A serine at the start of a helix marks the binding site on this target, a D-alanyl carrier protein from Actinomycetes. Hydrophobic side chains lie beside it, with charged residues at the edges of the patch.

Target sequence: MDVRAELTEFLSGATGDRIGPDEDYFARGLVNSLFALELVTFVERRFGLAVEVEDLDLDHFRTINRLTDFVHMKTAA

Starting minibinder, 91 residues: SEELKKETLKRYERLSKGGLKIIIDPKEGKDYVEIGGFKKLTPEEVYENKEEILKEAKKTFKSKQDYGLFKLLLSIIEDEVKEEKEEEKKQ

Modelled complex:
């Protein structure tokens, strides 16, 4: 499973546009707070992981590269 | 998917209780915080009062997960305000 490709596809579908791998889609206002909840839920269901309260840091979720690293970290443990 | 959206909305609804909620304004497309069921805080006011808002959220939400999710959403509002302030300095 290619985590980066999955995340890119999901975010492209949600925003209707291509998102660069280091583009901060929250700071640019490309998505809203409801999407943040959807993104957390998607990551949990798609990759079979639990987002812990300690993991709920926007820095993990703000770009495709950061989110990819987060998923790899959670699934490697 | 419909199941993803349904689960997401359930989480959102749990974060909108006790007169403390983040409201997406469909007219402006901006989030704001409502306190006491009638007082609406602009994103700038949220940024300036974040510590007080978090203290109230900690009392309002029973689970650490729900508190953490609320805090995450508040961080998005803070980032948008921070970005606007950076652009203003360049003018």
């Amino acid at each position: 499973m290619d985590v980066r490709a999955e995340l890119t596809e999901f975010l492209s579908g949600a925003t209707g546009d291509r998102i660069g791998p280091d583009e901060d889609y929250f700071a640019r206002g490309l998505v809203n707070s409801l999407f943040a909840l959807e993104l957390v839920t998607f990551v949990e269901r798609r990759f079979g992981l639990a987002v812990e309260v300690e993991d709920l840091d926007l820095d993990h979720f703000r770009t495709i590269n950061r989110l990819t690293d987060f998923v790899h970290m959670k699934t490697a443990a | 998917s419909e199941e993803l959206k349904k689960e997401t909305l359930k989480r959102y609804e749990r974060l909108s209780k006790g007169g403390l909620k983040i409201i997406i304004d469909p007219k402006e497309g901006k989030d704001y915080v409502e306190i006491g069921g009638f007082k609406k805080l602009t994103p700038e006011e949220v940024y300036e009062n974040k510590e007080e808002i978090l203290k109230e959220a900690k009392k309002t939400f029973k689970s650490k997960q729900d508190y953490g999710l609320f805090k995450l959403l508040l961080s998005i509002i803070e980032d948008e305000v921070k970005e606007e302030k950076e652009e203003e300095k360049k003018q």

Structures and binding outcomes alike came from computation, and none was measured.

The binder's first helix lay along target L34, L37, E38 and T41, while its strands approached L34 and the serine, S33. Its third helix crossed target L37, L56, L58 and F26. Each variant was made from, and compared with, the working design, meaning the best design up to that point.

## Variant 1

R11P, I24F and D31P changed the first helix and two strands. Binder R11 had bonded to target T41 and E44, I24 had touched target L34, and D31 had hydrogen-bonded to target S33. The working design was predicted to remain by far the better binder. The variant could not be placed reliably, so its contacts were unknown. Proline lacks a backbone amide hydrogen and may have disrupted the helix, the strand or both.

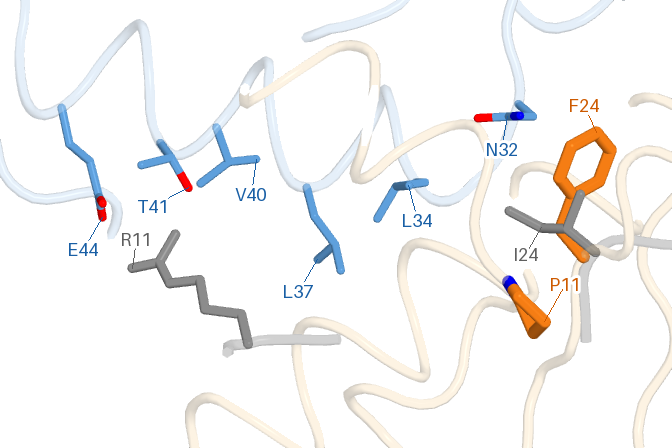
R11P and I24F overlaid on the earlier pose, with old side chains gray, new ones orange and target residues, including L34, T41 and E44, blue. Dashes in these pictures mark polar contacts in a single prediction; the text follows the consensus of the predictions, so the two can differ.

## Variant 2

Q65K and E83W altered the third helix, where Q65 had hydrogen-bonded to the backbone of target V51 and E83 had grazed target A27. Expected binding was on par with the working design's, and neither mutation was kept. K65 preserved the hydrogen bond and added a salt bridge to target E44, while W83 lay against target A27 and R28. These gains may have been offset as binder Y12 and L73 lost contact with target L37.

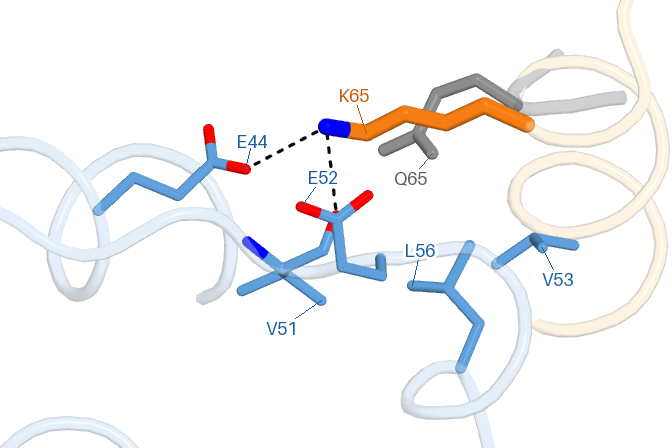
Q65K with target E44, V51 and V53.

## Variant 3

L73K replaced a third-helix leucine resting against target S33 and L37. The variant was predicted to bind far worse and was dropped. Lysine reached the same residues, but binder D31 lost its bond to the backbone of target S33. Burying a charge beside a target leucine was probably costly.

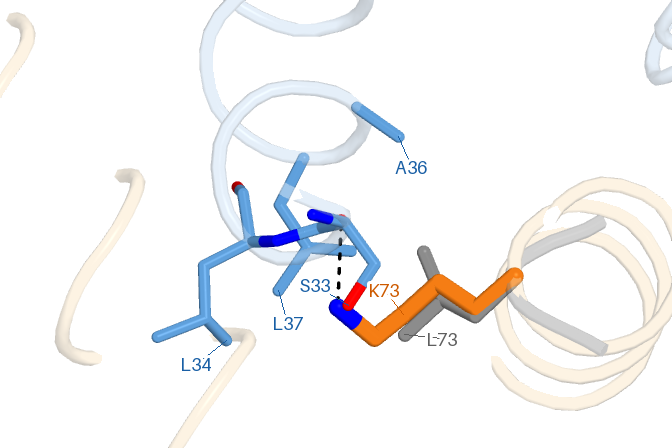
L73K with target S33, L34 and L37.

## Variant 4

I76S and E80K lay a turn apart in the third helix. I76 had contacted target F26 and L58, while E80 had only brushed target F26, G29 and V31. Predicted binding moved sharply upward, and this became the working design. S76 kept both neighbours, K80 met target G29, and binder I22 and K64 gained contacts with target L34 and V53, respectively. A smaller residue at 76 may have let the binder settle closer, although the two mutations were not separated.

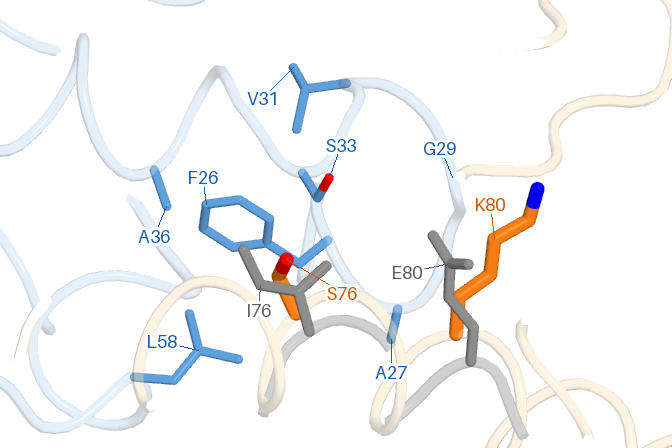
I76S and E80K with target F26, G29 and L58.

## Variant 5

L72P, L73N and E83Q all fell in the third helix. L72 had touched target A36, L56, D57 and L58; L73, target S33, L34 and L37; and E83, target A27. Together they severely impaired modelled binding and were discarded. No dependable arrangement of the complex emerged. Proline may have distorted the helix just where two hydrophobic side chains were lost.

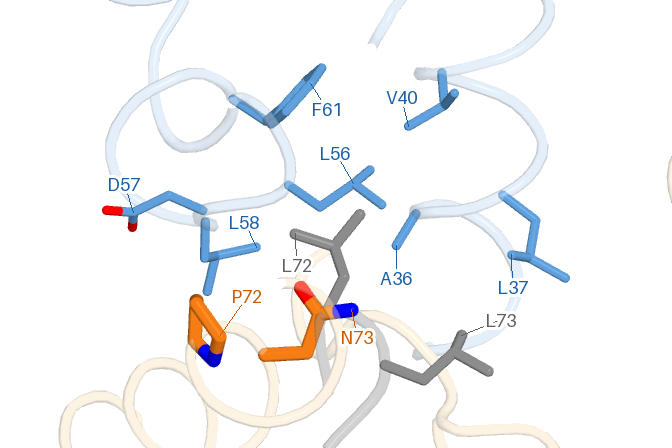
L72P and L73N overlaid on the earlier pose, with target A36, L37, L56 and L58.

## Variant 6

T8N and L73Q introduced two amides. T8, in the first helix, had contacted target L37 and E38, and L73 had covered target S33, L34 and L37. The working design remained the better predicted binder. N8 and Q73 hydrogen-bonded to the backbones of target E38 and S33, respectively, but target L34 lost contact with binder positions 22 and 73. The new bonds apparently did not repay the lost hydrophobic packing.

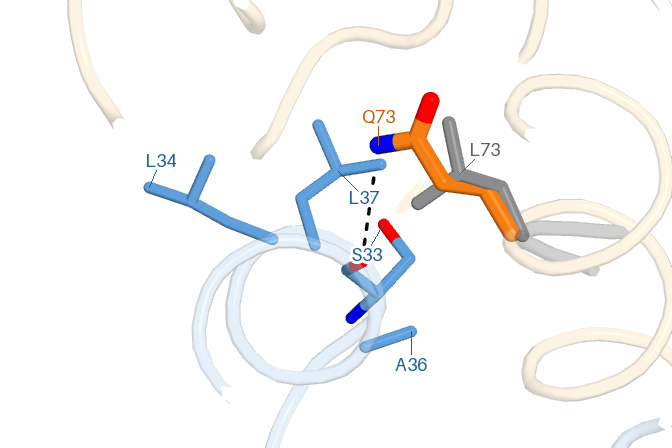
L73Q with target S33, L34 and L37.

## Variant 7

L72K changed only the leucine seated among target A36, L56, D57 and L58. Binding was expected to be far weaker than the working design's, so leucine stayed. The variant had no trustworthy bound position. Despite the acidic target D57 nearby, this largely nonpolar pocket probably could not accommodate a charge.

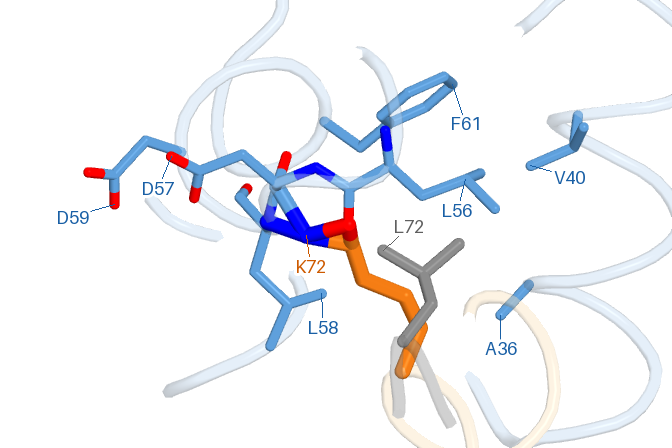
L72K with target A36, L56, D57 and L58.

## Variant 8

Y12L and D79N affected the first and third helices. Y12 had touched target L34 and L37. D79 had contacted target A27 and L58 and formed a salt bridge with target R62, close to the like-charged D24. The variant was predicted to bind worse and was set aside. L12 kept the tyrosine's partners, and N79 hydrogen-bonded to target D24 and R62. Losing either the aromatic ring or the salt bridge could have been responsible.

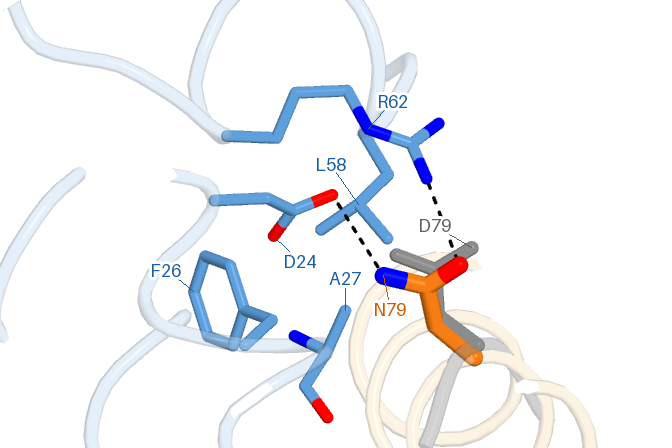
D79N with target D24, A27 and R62.

## Variant 9

K5S shortened a loop residue before the first helix that had made no lasting target contact. Predicted binding moved upward, and the mutation was carried forward. S5 hydrogen-bonded to target E38 through both backbone and side chain, and binder T8 gained bonds to target E38 and T41. Binder L4 shifted from target F10, T41 and F42 to L34. Serine's hydroxyl sits close to the backbone, which probably let both groups engage the same carboxylate.

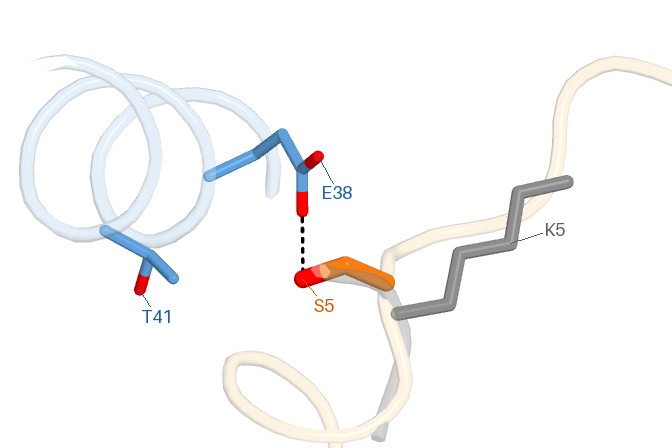
K5S with target E38 and T41.

## Variant 10

R11I, L69Y and D79A came together. R11 had bonded to target T41 and E44, and third-helix L69 had touched target L37 and L56. D79 had engaged target A27, L58 and R62, near D24. The combination boosted modelled binding and became the working design. I11 only skimmed target L37 and T41, Y69 retained the leucine's partners, and A79 met target F26 and A27. Binder S5 gained bonds to target T41 and R45. Those bonds and relief of repulsion from target D24 may have outweighed the lost salt bridges, but no single mutation could be credited.

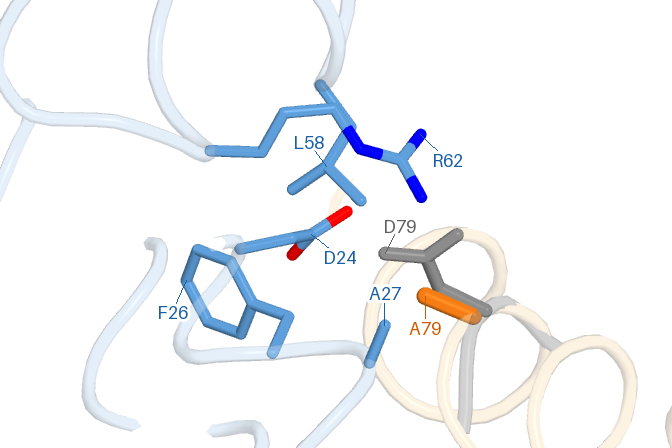
D79A with target D24, F26, A27 and R62.

## Variant 11

Y12R, A79F and E83M replaced residues touching target L34, F26 with A27, and A27 alone, respectively. The working design stayed far ahead in predicted binding. R12 and M83 kept the same partners, while F79 also reached target D24, L58 and R62. The contacts alone did not explain the decline, though crowding at 79 or a charge beside target L34 was plausible.

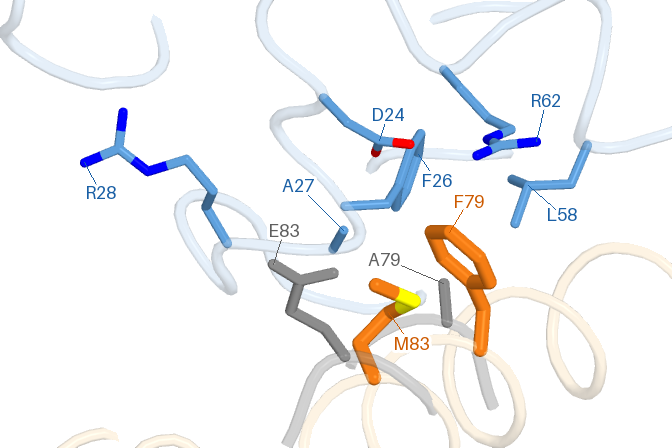
A79F and E83M with target F26, A27 and R62.

## Variant 12

Y69L restored the original leucine against target L37 and L56, while L73N replaced the leucine covering target S33, L34 and L37. Expected binding was weaker than the working design's, and neither was retained. L69 kept both contacts. N73 bonded to the backbone of target S33 and still touched L37, but no longer L34. This fitted a hydrophobic preference at 73, although the reversion may also have mattered.

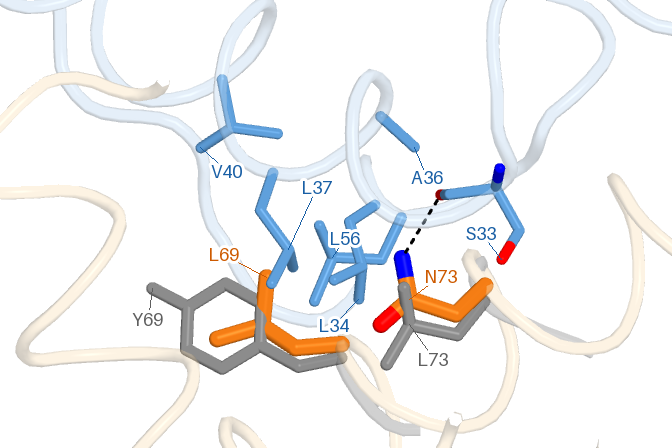
L73N and Y69L with target S33, L37 and L56.

## Variant 13

S5H, E7Q and L73T spanned two regions. S5 had bonded to target E38, T41 and R45; first-helix E7 had touched target T41 and paired with R45; and L73 had covered target S33, L34 and L37. The variant bound worse in the model and was rejected. H5 made no stable contact, Q7 hydrogen-bonded to target R45, and T73 reached only target S33. Binder T8 also lost its hydrogen bonds, so both polar and hydrophobic losses probably contributed.

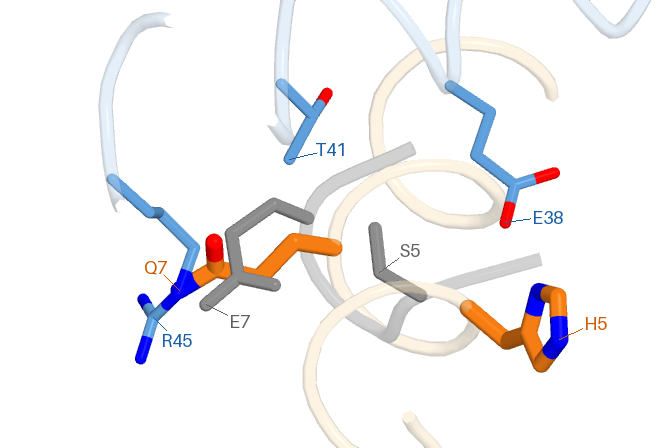
E7Q and S5H with target E38, T41 and R45.

## Variant 14

I77Q, A79D and K80I changed third-helix residues contacting target S33, F26 with A27, and G29, respectively. Predicted binding moved steeply downward, leaving the working design in place. Q77 hydrogen-bonded to target S33, D79 regained the salt bridge to target R62 near D24, and I80 scarcely reached the target. Binder I24 lost target N32 and L34. Renewed repulsion or removal of the lysine may have contributed.

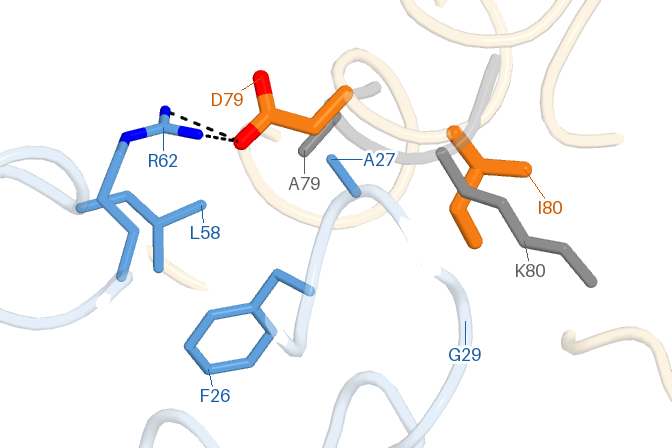
A79D and K80I with target F26, A27, G29 and R62.

## Variant 15

L15V shortened a first-helix residue in only glancing contact with target L37. The mutation greatly impaired computed binding and was not kept. V15 had no persistent target contact, binder S5 and E7 each lost an interaction with target R45, and binder I22 left target L34. Valine suits helices less well than leucine, so the effect may have arisen through the binder's own structure.

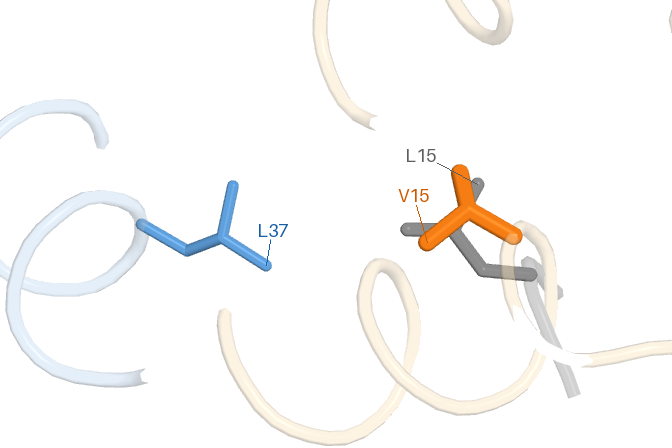
L15V with target L37.

## Variant 16

G68A and S76A placed alanines in the third helix. G68 had grazed target L56, and S76 had contacted target F26, S33 and L58. The working design was roughly matched in predicted binding and was retained. A68 rested against target L56, while A76 kept target F26 and S33. Unless the two effects cancelled, small size mattered more at 76 than the hydroxyl did.

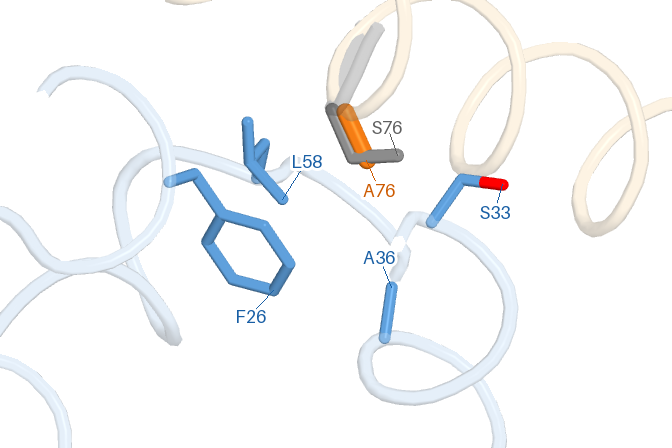
S76A with target F26, S33 and L58.

## Variant 17

S76E replaced the same serine facing target F26, S33 and L58. Binding was expected to be much weaker than the working design's, and serine stayed. E76 still touched target F26 and S33, but binder I77 lost contact with target S33. Glutamate was probably too long, and its charge too costly to bury, in this confined space.

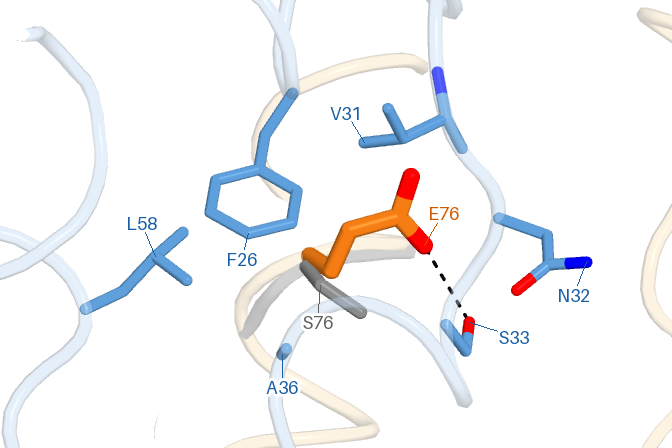
S76E with target F26, S33 and L58.

## The final design

Variant 10 was the best overall, carrying K5S, R11I, L69Y, I76S, D79A and E80K. It was predicted to bind far better than the starting design, with a confidently modelled interface.

Final sequence: SEELSKETLKIYERLSKGGLKIIIDPKEGKDYVEIGGFKKLTPEEVYENKEEILKEAKKTFKSKQDYGYFKLLLSSIEAKVKEEKEEEKKQ

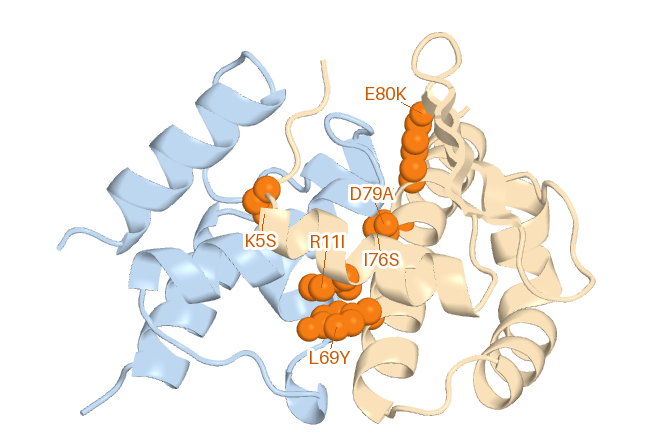
The final complex, with the target pale blue, the binder pale orange and side chains that differ from the start as orange spheres.

## What the target wants from a binder

The predictions favored a hydrophobic centre, with binder L72 among target A36, L56 and L58, and binder L73 over target S33, L34 and L37. Further along that helix they favored small residues facing target F26: serine or alanine at 76 and, less certainly, alanine at 79. Binder I11, Y69, A79 and K80 were all adopted within combinations, so their individual value remained uncertain.

At the polar edge, the predictions favored serine at binder position 5, which joined binder T8 in hydrogen bonding to target E38 and T41. They also favored keeping binder L15 despite its slight direct contact.

Changes to avoid, on the same computed evidence, were a charge at binder positions 72, 73 or 76, polar replacements for L73, and probably bulk at 79 or proline within helices and strands. Extra hydrogen bonds and salt bridges did not reliably improve predicted binding, particularly when contact with target L34 or L37 was lost.